User: The target is a flavin reductase from Micromonosporaceae: MSKPPSHSDQPRSLAQPGRPGVTTHNPIKPAWTCGGCAGEWPCHTRRRELRAEYDRAPVSLALYLAAQLVDAAQDLVYVPAGNLYHRFLGWAR

The starting design is a 94-residue minibinder: GPSDEVATLAAFVFLKVLKLYETSPDFRESVKEVLEELKNSEVIREEFSEEELELVVKFGEFVAKIVEEKGIIPKNQDEAEKLFLKLWNEFLSQ

This is the structural model for those sequences.
């Protein structure tokens, strides 16, 4: 049985980095630093942007961040999964 | 019902199970290993009660069963959100 690609996993030759026209604070892979401020992604600025963008949409925000986390876990292979969860999703609760 | 925090962890578990279905040659064993790792994480245990973690682990097992039986994988984030909400609500109604 073939598995359909999922949005979070699909190498749609161009997984869209961030949302069109809204940020320079995108992750720089494979280190997952912020392209706008060089700290860990998601940085303080990106968190604020995402809270505004996903206002009153907590499930949508959680799914977006969880998709990023699944991708990040493939790059940050020595970081324990609970620590990555806290970094990507702990602030968004 | 469960808090937003528990639903967030459930959303992560849902997507992780879907990723394992795509990538793991021994899917159910991989799911079991990830759920056990999550439950035993010191960072996670500081944030969630044993009861909350057990609920999320059971949800992960529920997702794994459904995905394996039906072979349905969302094609994009909108479809993933719809599937997550459907399965989460179905699971909670049991």
């Amino acid at each position: 049985m073939s598995k359909p690609p999922s949005h979070s996993d699909q190498p749609r030759s161009l997984a869209q980095p961030g949302r069109p026209g809204v940020t320079t604070h995108n992750p720089i892979k494979p280190a997952w630093t912020c392209g706008g401020c060089a700290g860990e992604w998601p940085c303080h600025t990106r968190r604020r942007e995402l809270r505004a963008e996903y206002d009153r949409a907590p499930v949508s925000l959680a799914l977006y961040l969880a998709a990023q986390l699944v991708d990040a876990a493939q790059d940050l292979v020595y970081v324990p999964a609970g620590n990555l969860y806290h970094r990507f999703l702990g602030w968004a609760r | 019902g469960p808090s937003d925090e528990v639903a967030t962890l459930a959303a992560f578990v849902f997507l992780k199970v879907l990723k394992l279905y795509e990538t793991s040659p021994d899917f159910r064993e991989s799911v079991k290993e990830v759920l056990e790792e999550l439950k035993n994480s010191e960072v996670i245990r500081e944030e969630f009660s044993e009861e909350e973690l057990e609920l999320v682990v059971k949800f992960g097992e529920f997702v794994a069963k459904i995905v394996e039986e039906k072979g349905i994988i969302p094609k994009n984030q909108d479809e993933a959100e719809k599937l997550f909400l459907k399965l989460w609500n179905e699971f909670l109604s049991q």

Where do they meet?

Model: The structures and binding outcomes here are all predicted, not measured. Binder helix 1 lies across a largely hydrophobic target surface that includes Ala62, Leu63, Ala66, Val70 and Tyr85. Helix 3 sits by target Gly82, His86 and Arg93, and helix 5 by target Val59, Ser60 and Tyr64. Each variant is compared with the baseline, the best design so far.

User: Binder Glu22, in helix 1, has no stable contact with the target. Which binds more tightly, Glu22→Lys or the baseline?

Model: Neither; they look equivalent in the predictions. Lysine also finds no lasting partner, which probably explains why reversing the charge matters little. Glu22 stays.

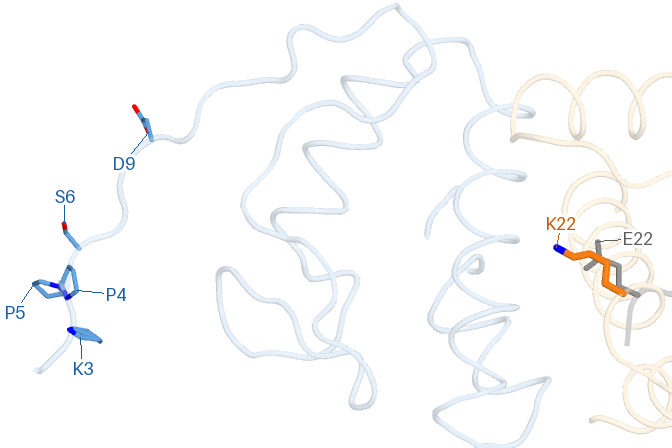
Binder Glu22→Lys, with the old side chain in gray, the new one in orange, and target Lys3, Pro4, Pro5, Ser6 and Asp9 in blue. The close-ups each come from a single predicted structure, whose polar contacts are dashed; some don't hold up in repeat predictions, and the text doesn't count them.

User: Binder Ile44, in helix 3, rests against target Gly82 and Tyr85. What does Ile44→Val do to engagement?

Model: Weaker engagement is predicted, so Ile44 stays. Valine only grazes Gly82 and misses Tyr85, and binder Leu9 loses its backbone hydrogen bond to Tyr85. One carbon shorter, valine seems too small to cover this patch.

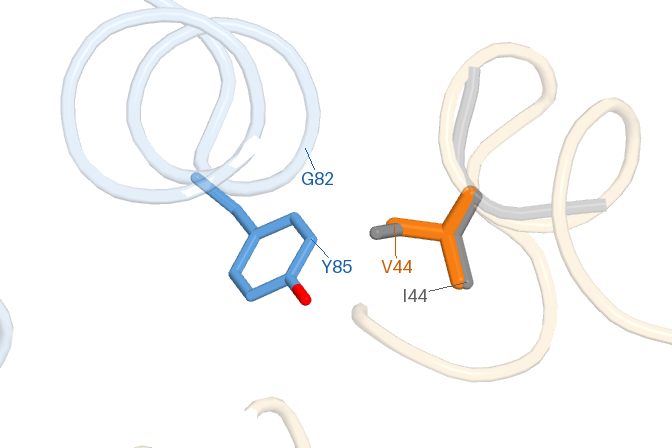
Binder Ile44→Val with target Gly82 and Tyr85.

User: Binder Leu15, in helix 1, lies on target Leu63, Ala66 and Ala67. Is Leu15→Ala expected to keep, gain or lose binding?

Model: It is expected to keep it, and the baseline stands. Alanine reaches only Ala66, which suggests that leucine's wider contact brings little net benefit.

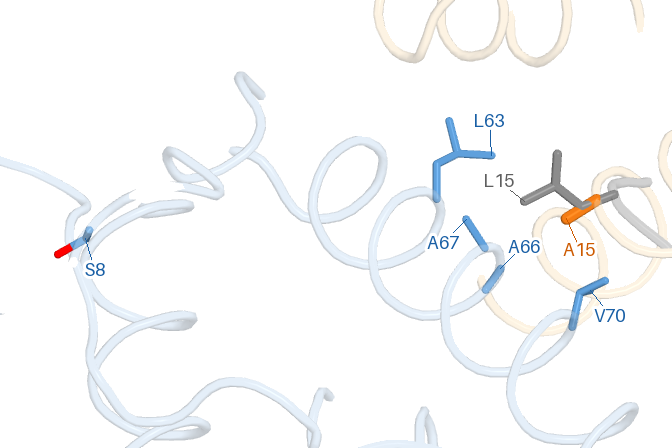
Binder Leu15→Ala with target Leu63, Ala66, Ala67 and Val70.

User: Ser41, in a binder loop, just brushes target Gly82. Could Ser41→Leu give a tighter hold?

Model: No, the modelled hold stays similar, and Ser41 remains. Leucine settles against target Ala81, but binder Ile44 leaves Gly82 and binder Leu9 loses its backbone hydrogen bond to target Tyr85. The gain and losses may cancel.

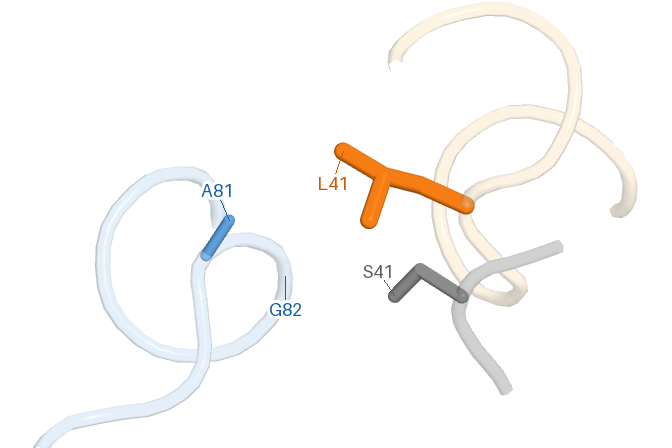
Binder Ser41→Leu with target Ala81 and Gly82.

User: Lys75, also in a binder loop, has no consistent target partner. Does Lys75→Leu push affinity up or down?

Model: Neither direction, by the prediction. Leucine makes no lasting contact either, so the added hydrophobic surface apparently goes unused. Lys75 stays.

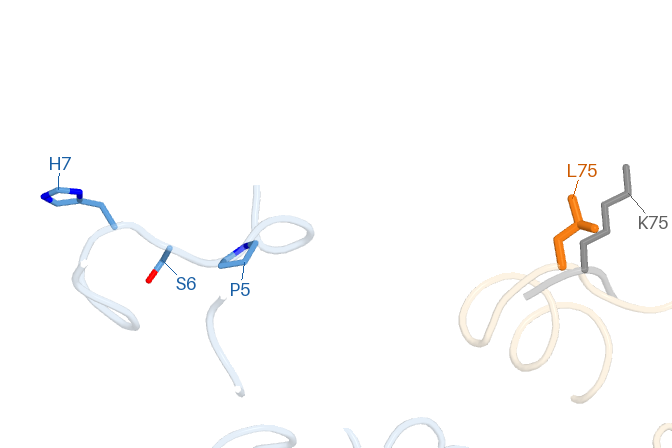
Binder Lys75→Leu with target Pro5, Ser6 and His7.

User: Binder Phe14, in helix 1, leans on target Leu63. Is the Phe14→Ile variant a stronger or weaker binder than the baseline?

Model: Neither; it is computed to be about on par, so Phe14 stays. Isoleucine loses touch with the target and binder Leu9 loses its backbone hydrogen bond, while binder Phe48 comes against target Tyr85. The ring's contact with Leu63 appears dispensable.

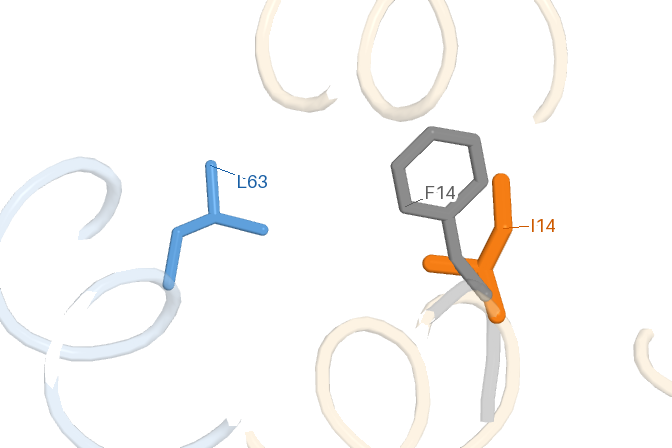
Binder Phe14→Ile with target Leu63.

User: Binder Ala11, in helix 1, also touches target Leu63. Compare Ala11→Ile with the baseline: which binds more tightly?

Model: The variant, by a large predicted margin, and it becomes the baseline. Isoleucine keeps Leu63 and extends to target Val59 and Ala62. Its branched, nonpolar side chain probably fills a hydrophobic hollow that alanine's methyl group leaves mostly empty.

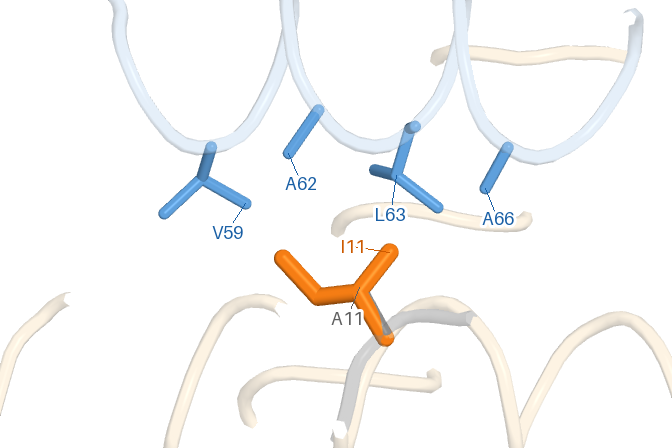
Binder Ala11→Ile with target Val59, Ala62, Leu63 and Ala66.

User: With binder Ile11 now against target Val59, Ala62 and Leu63, predict the consequence of Ile11→Glu.

Model: Much weaker engagement is expected, so Ile11 stays. Glutamate retains only Leu63, and binder Phe14 slips off that residue. A carboxylate is costly to remove from water, and this nonpolar patch likely offers nothing in return.

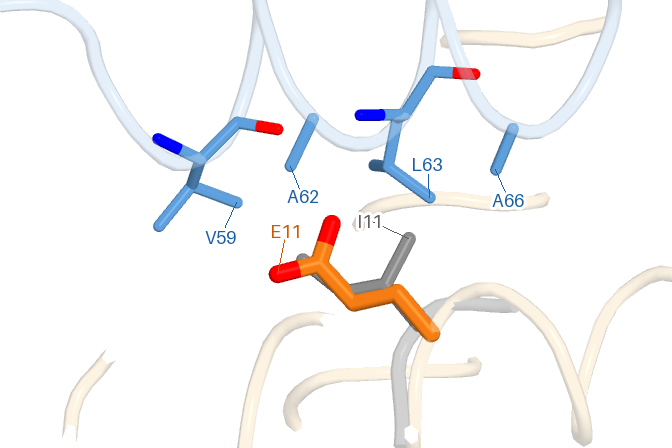
Binder Ile11→Glu with target Val59, Ala62, Leu63 and Ala66.

User: Binder Ala80, in helix 5, makes glancing contact with target Leu63. Does Ala80→Ile keep, gain or lose binding?

Model: It is predicted to lose binding, and Ala80 remains. Isoleucine still only skims Leu63. Binder Phe14 and Gln77 both come off Leu63, and Gln77 loses the hydrogen bond it makes in the baseline to the backbone of target Ser60. The extra bulk seems to displace its neighbours without adding useful contact.

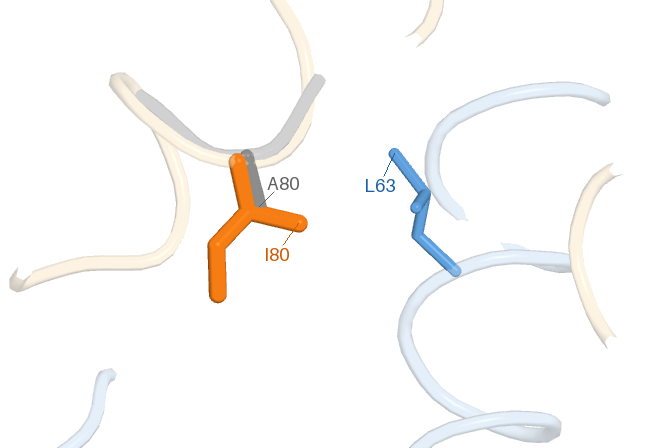
Binder Ala80→Ile with target Leu63, the old binder laid onto the new pose.

User: Binder Leu15 still lies on target Leu63, Ala66 and Ala67. Could Leu15→Met tighten the hold?

Model: Yes, the predicted hold is tighter, and Met15 joins Ile11 in the baseline. Methionine touches the same residues, but nearby contacts change. Binder Lys16 meets target Val70, binder Lys19 forms a salt bridge with target Asp71, and binder Phe12 trades target Val70 for Leu89. Binder Leu9 loses its backbone hydrogen bond. Since alanine matches leucine in the earlier comparison, size alone is an unlikely explanation; flexible, unbranched methionine may let helix 1 seat better.

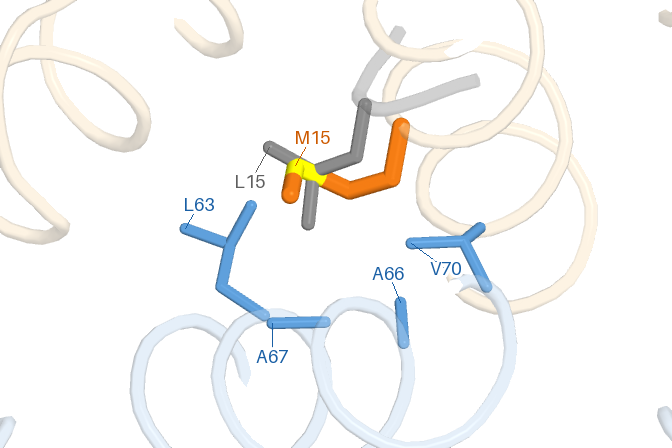
Binder Leu15→Met with target Leu63, Ala66, Ala67 and Val70.

User: Binder Gln77, in helix 5, hydrogen-bonds to the backbone of target Ser60 and lies against Leu63 and Tyr64. Does Gln77→Thr move affinity up or down?

Model: Down, in the prediction, so Gln77 stays. Threonine scarcely reaches Leu63, and binder Glu81 no longer packs against Ser60. Threonine can form hydrogen bonds, but is probably too short to make this one.

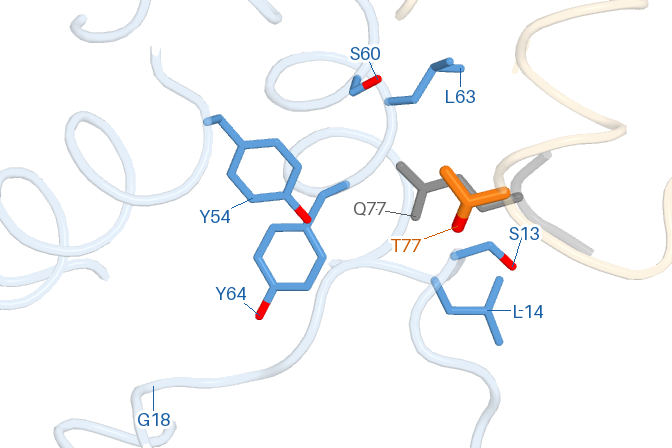
Binder Gln77→Thr with target residues including Tyr54, Ser60, Leu63 and Tyr64.

User: Gln77→Gly removes that same side chain from target Ser60, Leu63 and Tyr64. Is this variant stronger or weaker than the baseline?

Model: Weaker, as modelled, and Gln77 again stays. Glycine has no stable target contact, and the binder shifts position. Together with threonine, this suggests that glutamine's reach and amide help anchor helix 5, though glycine may also loosen the helix itself.

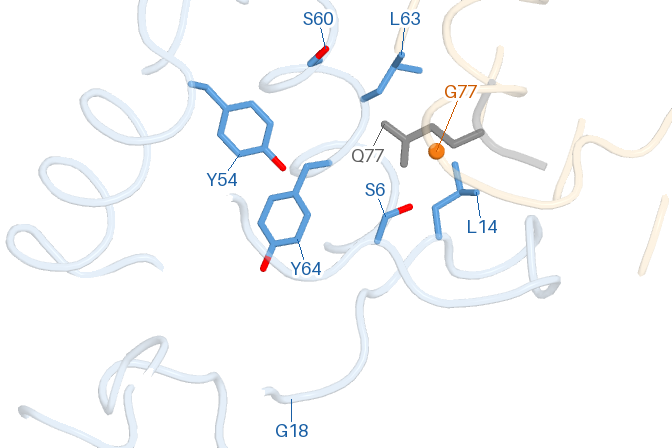
Binder Gln77→Gly with target residues including Tyr54, Ser60, Leu63 and Tyr64.

User: Return to binder Ile11, on target Val59, Ala62 and Leu63. Which binds more tightly, Ile11→Lys or the baseline?

Model: The baseline, by a wide predicted margin, so it stands. Lysine touches the same residues, but other baseline contacts disappear: binder Glu37's hydrogen bond to the backbone of target Ala81, binder Phe48 on target Tyr85, and binder Gln77 on target Leu63. As with glutamate, the likely cost is a charge in a nonpolar hollow, whatever its sign.

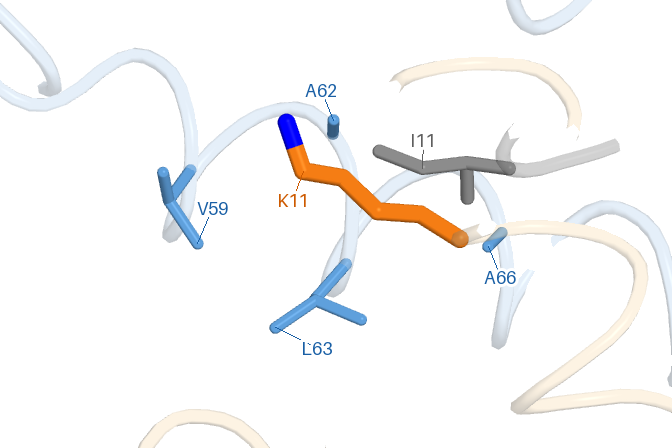
Binder Ile11→Lys with target Val59, Ala62, Leu63 and Ala66.

User: Binder Leu9, in helix 1, sits against target Tyr85. How does Leu9→Asp affect engagement?

Model: Engagement is computed to weaken, and Leu9 remains. Aspartate hydrogen-bonds to Tyr85 and forms a salt bridge with target Arg93, while binder Glu47 gains a hydrogen bond to target His86. However, binder Thr8 leaves Tyr85 and binder Val43 leaves His86. The new polar links, which compete with water, apparently fail to repay the lost packing.

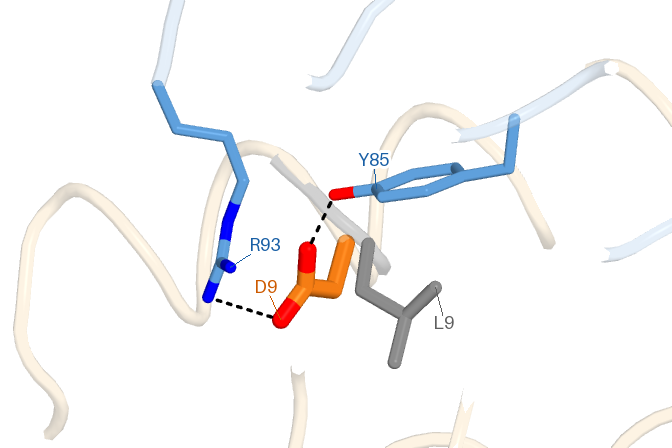
Binder Leu9→Asp with target Tyr85 and Arg93.

User: Binder Val34, in helix 2, makes no lasting target contact. Should Val34→Phe keep, gain or lose binding?

Model: It is expected to gain binding, and Phe34 enters the baseline. The ring reaches target Ala81, binder Phe12 regains target Val70, and binder Lys19 meets target Gln74. The larger side chain may both extend the interface and help position helix 1.

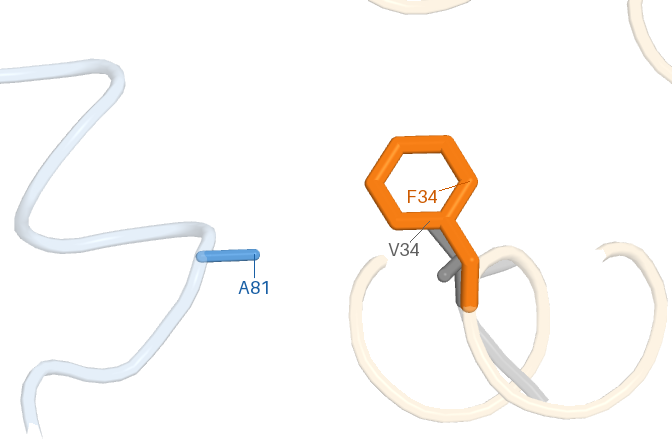
Binder Val34→Phe with target Ala81.

User: Binder Glu47, in helix 3, forms a salt bridge with target Arg93. Could Glu47→Gln give a tighter hold?

Model: No, the predicted hold stays similar, so Glu47 remains. Glutamine has no steady partner, and binder Phe34 comes off target Ala81. The salt bridge seems to add little, and Phe34's benefit may not rest on touching Ala81 alone.

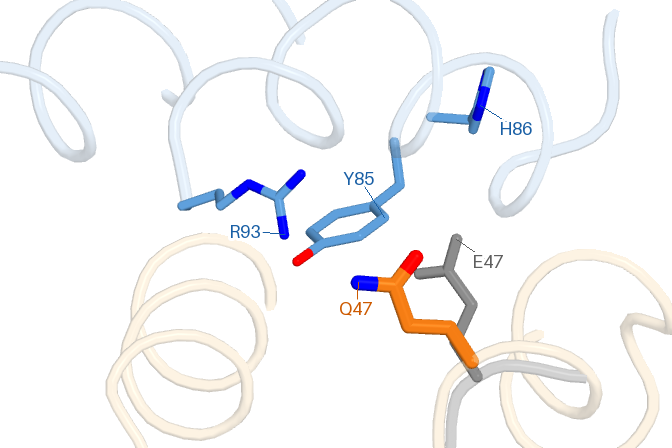
Binder Glu47→Gln with target Tyr85, His86 and Arg93.

User: Which design is best overall?

Model: The one carrying Ala11→Ile, Leu15→Met and Val34→Phe. It is predicted to bind far better than the start, with a confidently modelled interface.

Its sequence is: GPSDEVATLAIFVFMKVLKLYETSPDFRESVKEFLEELKNSEVIREEFSEEELELVVKFGEFVAKIVEEKGIIPKNQDEAEKLFLKLWNEFLSQ

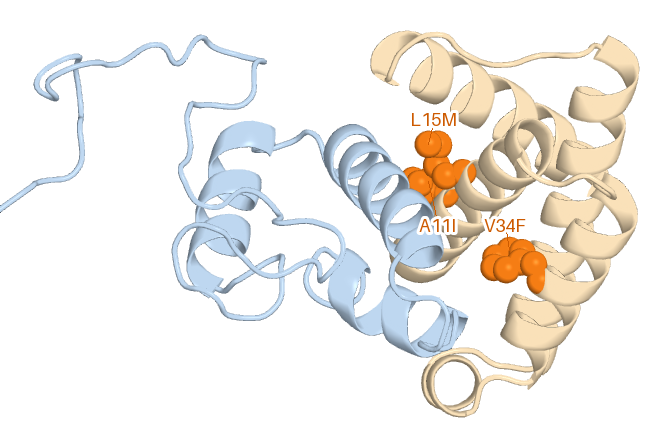
The whole final complex, with the target in pale blue, the binder in pale orange, and the side chains that differ from the start as orange spheres.

User: What does this target want from a binder?

Model: Above all, the predictions favor a sizeable nonpolar side chain, here isoleucine, at binder position 11, against target Val59, Ala62 and Leu63. They also favor flexible Met15 over target Ala66 and Ala67, aromatic Phe34 near target Ala81, and hydrophobic Leu9 and Ile44 on target Tyr85. Binder Gln77 supplies a long polar side chain that reaches the backbone of target Ser60. Binder Phe12 and Lys19 also line the interface, but no variant tests them.

The substitutions tried at binder positions 14, 22, 41, 47 and 75 make little predicted difference. The predictions disfavor either charge at position 11 most strongly, and also aspartate at 9, shorter side chains at 44 and 77, and extra bulk at 80.